# Substitutions at the interface of an antibody Fv with a Sphingobacterium response regulator

The surface covered by the antibody Fv on its target, a response regulator from Sphingobacterium, was formed by helices and the adjoining loops. It combined exposed leucine and phenylalanine side chains with basic, acidic and amide groups.

Target sequence: MTENSIGIAVADDSPIHRKLISIILKRDSRFHLHGVFNNGRDLILATNRMDVKPSVYLLDILMPFKNGPQTTFLLKELNPQVLIFGYSSLFSSPMVDQMYCNGAKKIYQKGEESLQLIFDEIYKFSILELSE

Starting Fv: VH: EVQLVQSGAEVKKPGSSVKVSCKASGYTYKYYAIHWVRQAPGQGLEWIGEIDPTFDGINYNQKFKDRATLTVDKSTSTAYMELSSLRSEDTAVYYCARLELGPGPSDKTLIWGQGTLVTVSS VL: DIQMTQSPSSVSASVGDRVTITCKASQGIDDSAAWYQQKPGKSPKLLIYAVIGLESGVPSRFSDSGSGTDFTLTISSLQPEDFATYFCQQNYKYPTTFGGGTKVEIK

Predicted structure:
């Protein structure tokens, strides 16, 4: 409770991206990684059973069973105060627009920004938005 | 109490269509996909598809894509599965199910309908 | 499609026996494996989803193990109400697919 680490959960259907994200976040004491999931359905199911739920989410857009926009919608319905970020190969798509409409804060493009810089920015958003 | 209640058994001739209903009570279809799964007598389970009322998302098992149609009537909380061009091998019990869990305490259980026997015979 | 190969297809056992059922995925599925129990004339009932563990209300004699491709359901001490058919399922990729089932019968 007195620790200032930010609880984060991740969903991405790429095994390579899941592994990279896990390595980076486990080395970063600013974050507590709750889990890395293949899709939004498993993410919601697992995080719903946690005693301390994540306050920050990083979501791929294209995922089986529950995609990024769908997962964003459900997470914001459960707790409007959570911060949701996208991490996607899509540039211009109705799904990108839909994910923003459903409450995503920012959607990062895979391959354009380093994951380290992305998490630096996510941390900055988190300390500003979640501190109240 | 959350339940999925399906329409009654049907006997159909080859070449015809069947439409099975699945009415939800105790929750709204707004948030959760409804899955359709069938089980031929003495056989395993086979996924037909899912319909997610959020963003009108429909995903079919490719095996059924040309013959199955999934719809939802949100005003009555009723999902429908229609299977056309029926063959004898389509004889099965057809289930609707919520095969995903949500974030709330009441959303922690997978829910299956009671099943609808569809018999296709000459 | 990811095939789920379940074995054995049936087992005869006595009350009190330990029963082990295995399921092999044709490719890695992380922890996205579920186990169901089905009694004759009834719809399937979730026992375990490996992502979250034991479903509420399911006795602790049911347990699972495995990750990736090889998964196991164990009933530590078989009870009369456990005579049923058991199915595994993968929830990793479309289409979600099921194992062929294992019928557990009274010896």
């Amino acid at each position: 409770m007195t620790e200032n680490s930010i609880g984060i959960a991740v969903a991405d259907d790429s095994p390579i991206h899941r592994k990279l994200i896990s390595i980076i976040l486990k080395r970063d004491s600013r974050f507590h990684l709750h889990g890395v999931f293949n899709n939004g359905r498993d993410l919601i199911l697992a995080t719903n059973r946690m005693d301390v739920k994540p306050s920050v989410y990083l979501l791929d857009i294209l995922m089986p069973f529950k995609n990024g926009p769908q997962t964003t919608f459900l997470l914001k319905e459960l707790n409007p105060q959570v911060l949701i970020f996208g991490y996607s190969s899509l540039f211009s798509s109705p799904m990108v627009d839909q994910m923003y409409c459903n409450g995503a804060k920012k959607i990062y493009q895979k391959g354009e920004e380093s994951l380290q810089l992305i998490f630096d920015e996510i941390y900055k958003f988190s300390i500003l938005e979640l501190s109240e | 109490e959350v339940q999925l209640v399906q329409s009654g058994a049907e006997v159909k001739k080859p070449g015809s269509s069947v439409k099975v209903s699945c009415k939800a009570s105790g929750y709204t279809y707004k948030y959760y996909a409804i899955h359709w799964v069938r089980q031929a007598p003495g056989q395993g389970l086979e996924w037909i598809g899912e319909i997610d009322p959020t963003f009108d998302g429909i995903n079919y098992n490719q095996k059924f894509k040309d013959r199955a149609t999934l719809t939802v009537d949100k005003s009555t909380s009723t999902a429908y599965m229609e299977l056309s061009s029926l063959r004898s091998e389509d004889t099965a019990v057809y289930y609707c199910a919520r095969l995903e869990l949500g974030p709330g305490p009441s959303d922690k259980t997978l829910i299956w309908g009671q099943g609808t026997l569809v018999t296709v015979s000459s | 499609d990811i095939q789920m190969t379940q074995s054995p297809s049936s087992v005869s056992a006595s009350v009190g026996d330990r029963v082990t059922i295995t399921c092999k995925a044709s490719q890695g599925i992380d922890d996205s494996a579920a186990w169901y129990q089905q009694k004759p004339g009834k719809s399937p009932k979730l026992l375990i989803y490996a992502v979250i563990g034991l479903e509420s209300g399911v006795p602790s004699r049911f347990s699972d193990s495995g990750s990736g491709t090889d998964f196991t359901l164990t009933i530590s001490s078989l009870q009369p109400e456990d005579f049923a058919t058991y199915f595994c399922q993968q929830n990793y990729k479309y289409p979600t697919t099921f194992g062929g089932g294992t019928k557990v019968e009274i010896k």

Nothing was measured: both the structures and the effects on binding were computational predictions. Binder residues carry the prefix H: or L: for the heavy or light chain and are numbered sequentially along each chain, while target residues have no prefix. Each mutant was made from, and compared with, the best design so far, termed the reference.

## 1. L:Thr96Asp

L:Thr96, in CDR-L3, packed against Phe65 in the starting design. Replacing it with aspartate was predicted to impair binding severely. The carboxylate formed a salt bridge with Arg41, but L:Asn91 lost its hydrogen bond to that arginine and L:Tyr49 lost its contacts with Asp42. The new ion pair probably did not repay the cost of placing a charge beside an aromatic ring and disturbing the neighbouring polar network.

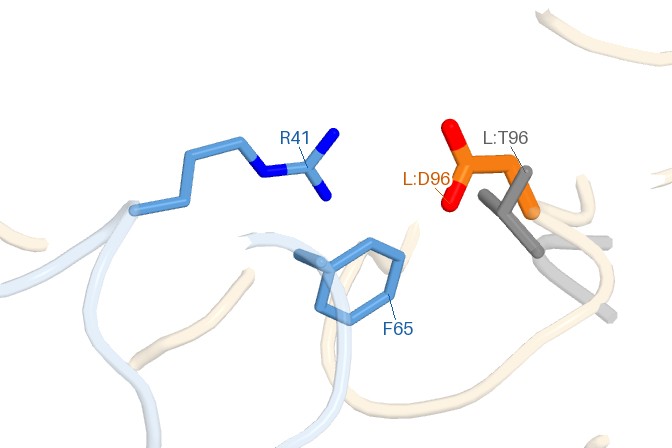
L:Thr96Asp near Arg41 and Phe65, with the old side chain in gray, the new one in orange and target residues in blue. Each close-up shows one of several predicted models, with close polar atoms joined by dashes; a bond that most other predictions lack is treated as absent in the text.

## 2. L:Val51Arg

Arginine replaced L:Val51, a CDR-L2 residue that rested against Asp42. The mutant underperformed in silico. The arginine hydrogen-bonded to the backbone of Val36 instead of pairing with Asp42, and L:Ser32 switched its hydrogen bond from Asp42 to Asn38. A compact side chain may fit this site better than a long, charged one.

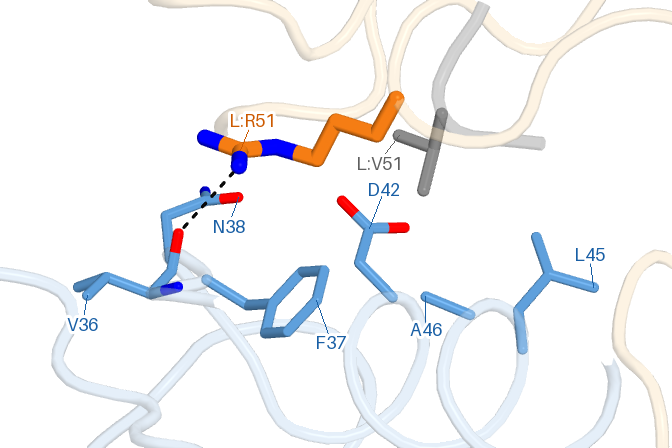
L:Val51Arg with Val36, Phe37, Asn38 and Asp42.

## 3. H:Gly57Asp

H:Gly57, in CDR-H2, had no stable contact with the target and was changed to aspartate. This mutant ranked higher and became the reference. H:Asp57 hydrogen-bonded to Gln70, while nearby H:Phe55 gained packing against Lys66 and Leu74. A short polar side chain may have helped to seat the loop against the target.

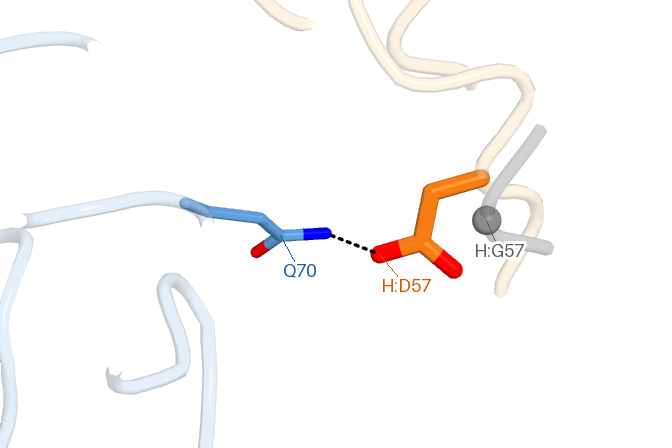
H:Gly57Asp beside Gln70.

## 4. H:Asp52Glu/L:Ile52Pro

Glutamate lengthened H:Asp52, the CDR-H2 salt-bridge partner of Lys66, and proline replaced L:Ile52, which lay against Leu45, Ala46 and Arg49 from CDR-L2. The pair came out far behind in the prediction. The pose shifted, leaving H:Glu52 only grazing Gln70 and L:Pro52 only grazing Ala46 and Arg49, while H:Tyr31 lost its hydrogen bond to Glu77. Either the missing salt bridge or the reduced nonpolar packing could have been responsible.

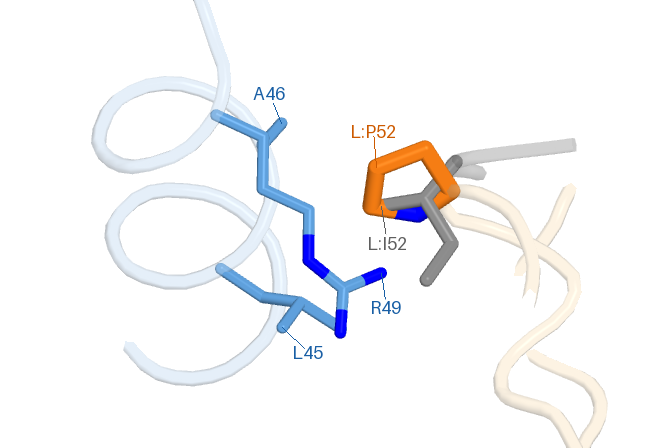
L:Ile52Pro with Leu45, Ala46 and Arg49.

## 5. H:Glu100Asp/L:Glu55Arg

H:Glu100 in CDR-H3, which contacted Arg41 and paired with Lys66, was shortened to aspartate, and L:Glu55 in CDR-L2, which paired with Arg49, became arginine. The mutant was markedly inferior by the score. In a different pose, H:Asp100 met Leu45 and formed a salt bridge with Arg49, whereas L:Arg55 found no lasting partner. Altered charge pairing may have driven the rearrangement, although the two substitutions could not be separated.

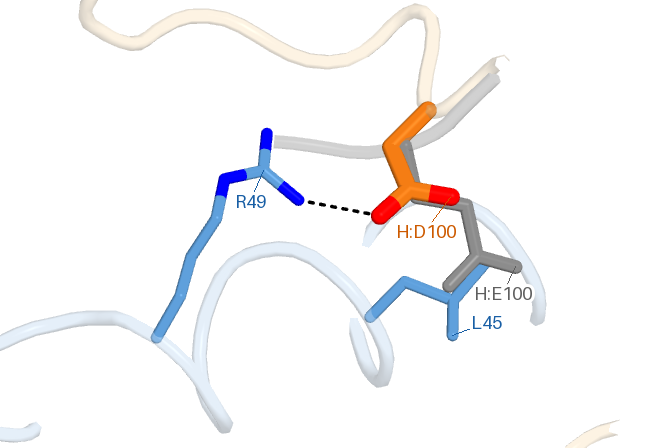
H:Glu100Asp with Leu45 and Arg49, the old binder superposed on the new pose.

## 6. H:Asp52Lys/H:Pro103Ser

Lysine reversed the charge of H:Asp52, opposite Lys66, and serine replaced H:Pro103, which touched Leu78 from CDR-H3. Together they ranked far lower than the reference. No reliable pose was obtained, so new contacts could not be assigned. Repulsion between the lysines and a more flexible CDR-H3 were both plausible causes.

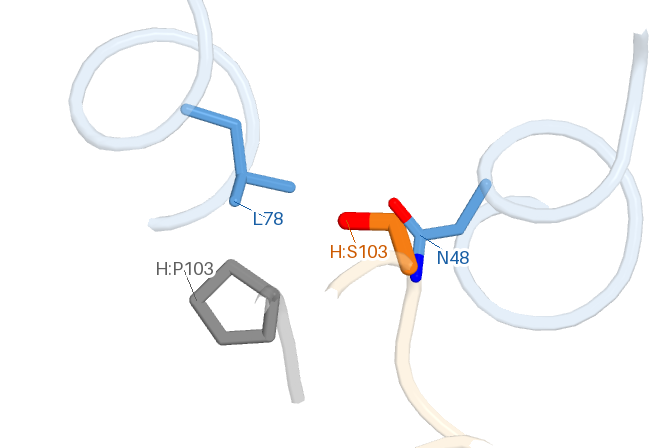
H:Pro103Ser with Asn48 and Leu78, the mutant superposed on the pose of the earlier design.

## 7. H:Asp52Val/H:Phe55His

Valine removed the carboxylate that H:Asp52 offered to Lys66, and histidine replaced H:Phe55, whose ring lay among Lys66, Gln70, Phe73 and Leu74. This CDR-H2 double mutant underperformed badly in silico. Both new residues made only glancing contact with Gln70, the histidine also brushing Gln98, and H:Tyr31 disengaged from Glu77. The loop had presumably lost both electrostatic and hydrophobic anchorage, in unknown proportions.

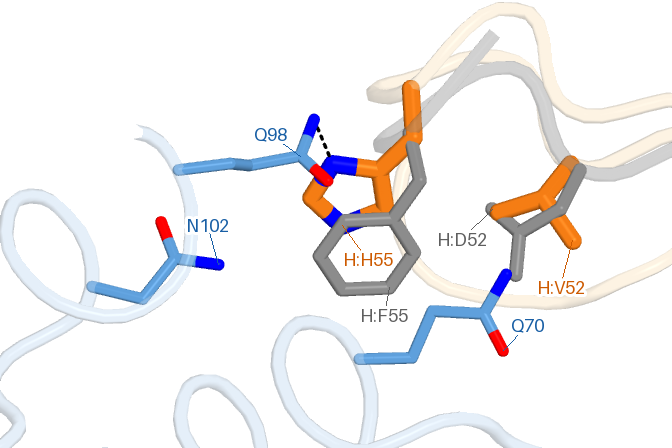
H:Asp52Val/H:Phe55His with Gln70, Gln98 and Asn102, the old binder superposed on the new pose.

## 8. H:Asp57Arg

H:Asp57, hydrogen-bonded to Gln70, was exchanged for arginine. The substitution was predicted to impair binding greatly. Arginine kept a hydrogen bond to Gln70 and also packed against it, but H:Phe55 lost its contacts with Lys66 and Leu74. Bonding to Gln70 was thus insufficient, and a bulky cation in the vicinity of Lys66 probably unsettled the loop.

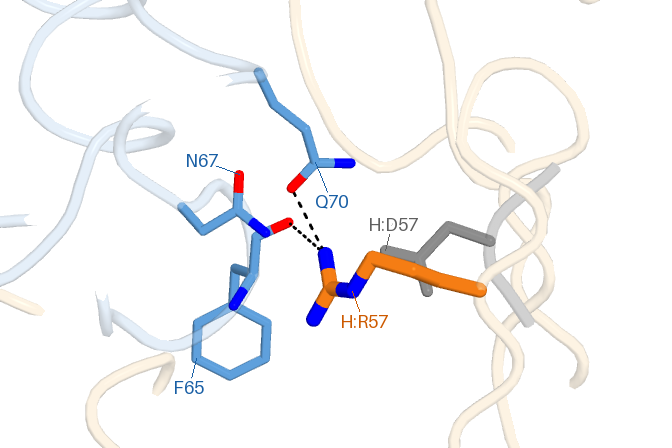
H:Asp57Arg with Phe65, Asn67 and Gln70.

## 9. H:Phe55Leu

H:Phe55 alone was changed to leucine, removing the ring that contacted Lys66, Gln70, Phe73 and Leu74. The mutant came out behind in the prediction. The Fv adopted another pose, in which the leucine lay against Ile44. Hydrophobicity alone appeared inadequate here, perhaps because this patch suited the broad, flat face of phenylalanine.

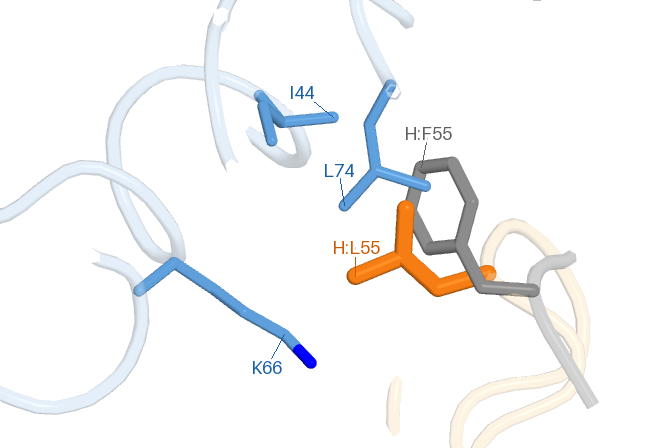
H:Phe55Leu with Ile44, Lys66 and Leu74, the old binder superposed on the new pose.

## 10. L:Glu55Asp

L:Glu55, the salt-bridge partner of Arg49, was shortened by one methylene group. The mutant ranked about level with the reference and was not retained. The aspartate had no persistent target contact, while H:Pro103 gained packing against Leu74. The salt bridge may have contributed little, as is common for exposed ion pairs, or the new packing may have offset its loss.

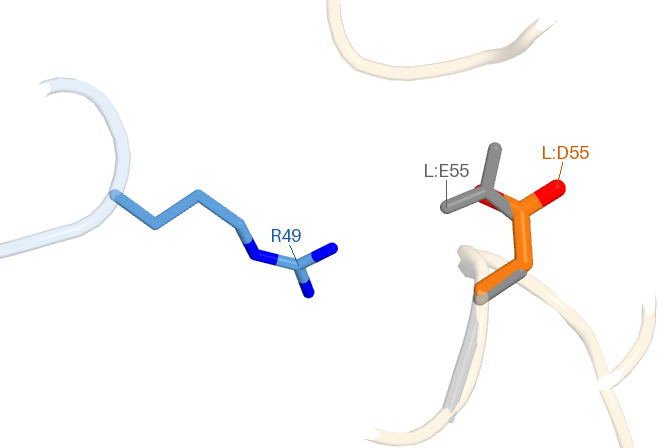
L:Glu55Asp and Arg49.

## 11. L:Leu54Arg/L:Lys93Arg

Arginines replaced L:Leu54 in CDR-L2 and L:Lys93 in CDR-L3, which had only marginal contact with Arg49 and Phe65, respectively. The mutant outperformed the reference in silico, and both substitutions were carried forward. L:Arg54 still only skimmed Arg49, whereas L:Arg93 packed against Pro64. L:Ser32 moved its hydrogen bond from Asp42 to Asn38, and L:Tyr92 lost its backbone bond to Asn38. The Pro64 contact offered a possible explanation, but this comparison isolated neither arginine.

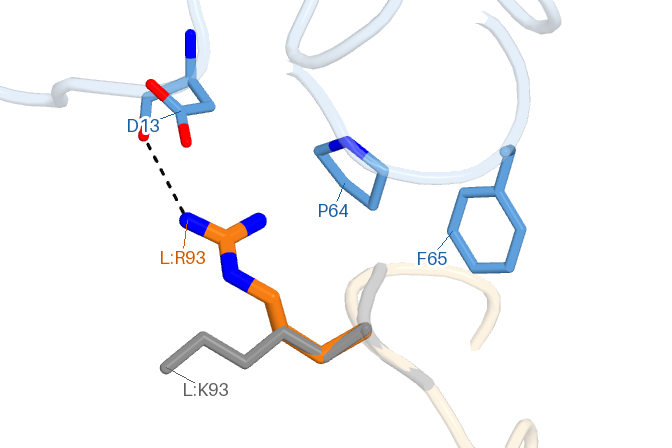
L:Lys93Arg with Asp13, Pro64 and Phe65.

## 12. L:Tyr94Phe

L:Tyr94, which leaned on Phe65 from CDR-L3, lost its hydroxyl by conversion to phenylalanine. The result was inferior by the score. The ring contacted both Pro64 and Phe65, the preceding hydrogen-bond changes at L:Ser32 and L:Tyr92 were reversed, and L:Asn91 lost a backbone bond to Arg41. These contacts did not clearly explain the decline, although the tyrosine's hydrogen bond to the Phe65 backbone in the starting design suggested a polar role.

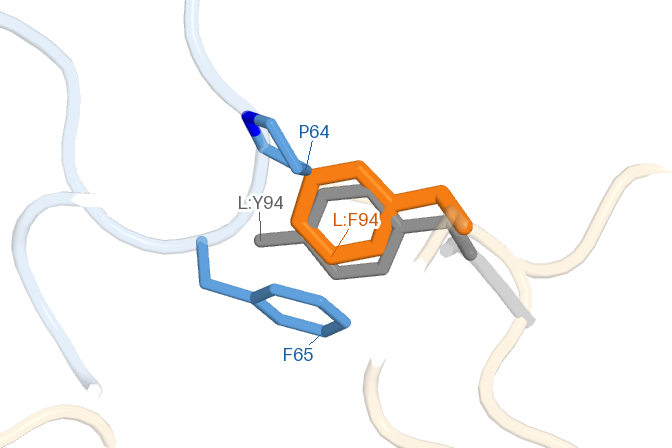
L:Tyr94Phe with Pro64 and Phe65.

## 13. H:Asp57Thr/L:Glu55Asp

Threonine replaced H:Asp57, the hydrogen-bond partner of Gln70, and aspartate again replaced L:Glu55, opposite Arg49. Predicted binding was essentially unchanged, and the reference was kept. The threonine scarcely reached Gln70, while L:Asp55 this time maintained the salt bridge. Since L:Glu55Asp had been neutral alone, heavy-chain position 57 seemed to accept a small polar residue without requiring a negative charge or the bond to Gln70.

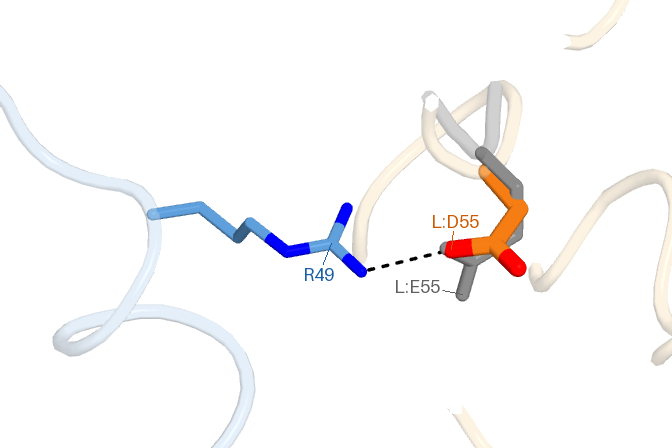
L:Glu55Asp in the double mutant, shown with Arg49.

## 14. H:Gly102Phe

H:Gly102, in CDR-H3, made only slight contact with Asn48 in the reference and was replaced by phenylalanine. The substitution was predicted to improve binding and was adopted. The new residue packed against Ile44, Asn48, Leu74 and Leu78, while H:Pro103 gave up its contact with Leu78. The light chain also gained hydrogen bonds to Asn38, Arg41 and Arg49. The likeliest reason was burial of a largely nonpolar patch between helices, which glycine could not cover.

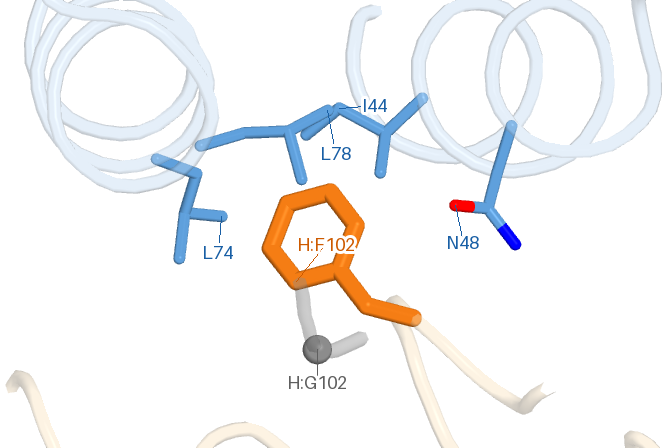
H:Gly102Phe with Ile44, Asn48, Leu74 and Leu78.

## 15. L:Arg54Leu

L:Arg54, which now hydrogen-bonded to Arg49 through its backbone, was returned to leucine. The mutant came out roughly even in the prediction, so the arginine stayed. Leucine made the same bond, as expected for a main-chain interaction. This pointed to L:Lys93Arg as the source of the gain in mutant 11, although the background had since changed.

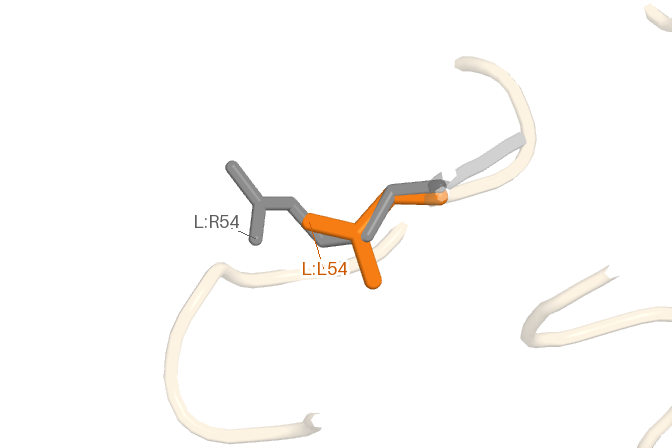
L:Arg54Leu, with no target residue near enough to be drawn.

## The resulting design and the preferences of the target

The best design overall was mutant 14, which carried H:Gly57Asp/H:Gly102Phe/L:Leu54Arg/L:Lys93Arg. It ranked far higher than the starting Fv, and its interface was predicted with confidence.

Final Fv: VH: EVQLVQSGAEVKKPGSSVKVSCKASGYTYKYYAIHWVRQAPGQGLEWIGEIDPTFDDINYNQKFKDRATLTVDKSTSTAYMELSSLRSEDTAVYYCARLELFPGPSDKTLIWGQGTLVTVSS VL: DIQMTQSPSSVSASVGDRVTITCKASQGIDDSAAWYQQKPGKSPKLLIYAVIGRESGVPSRFSDSGSGTDFTLTISSLQPEDFATYFCQQNYRYPTTFGGGTKVEIK

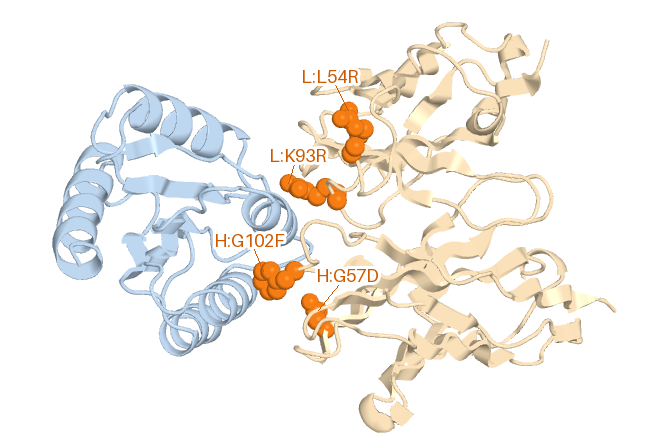
The final complex, with the target in pale blue, the binder in pale orange and side chains that differ from the start as orange spheres.

The predictions favored aromatic coverage of the helical surface around Leu74. H:Phe102 covered the side towards Ile44 and Leu78, H:Phe55 the side towards Gln70 and Phe73, and H:Tyr31, which was never varied, reached Phe73 and Glu77. Beside Gln70, heavy-chain position 57 was best served by a small polar residue, aspartate or threonine. Keeping H:Asp52 opposite Lys66 also appeared favorable, as did keeping H:Glu100, H:Pro103 and L:Ile52, although all four were changed only in double mutants.

In the light chain, the predictions favored compact L:Val51 against Asp42, L:Tyr94 against Phe65, uncharged L:Thr96, and probably L:Arg93, which paired with Asp13 in the final model. Light-chain position 54 accepted leucine or arginine, and position 55 either acid. The changes they disfavored most clearly were arginine in place of H:Asp57 or L:Val51, aspartate in place of L:Thr96, and removal of the H:Phe55 ring or the L:Tyr94 hydroxyl.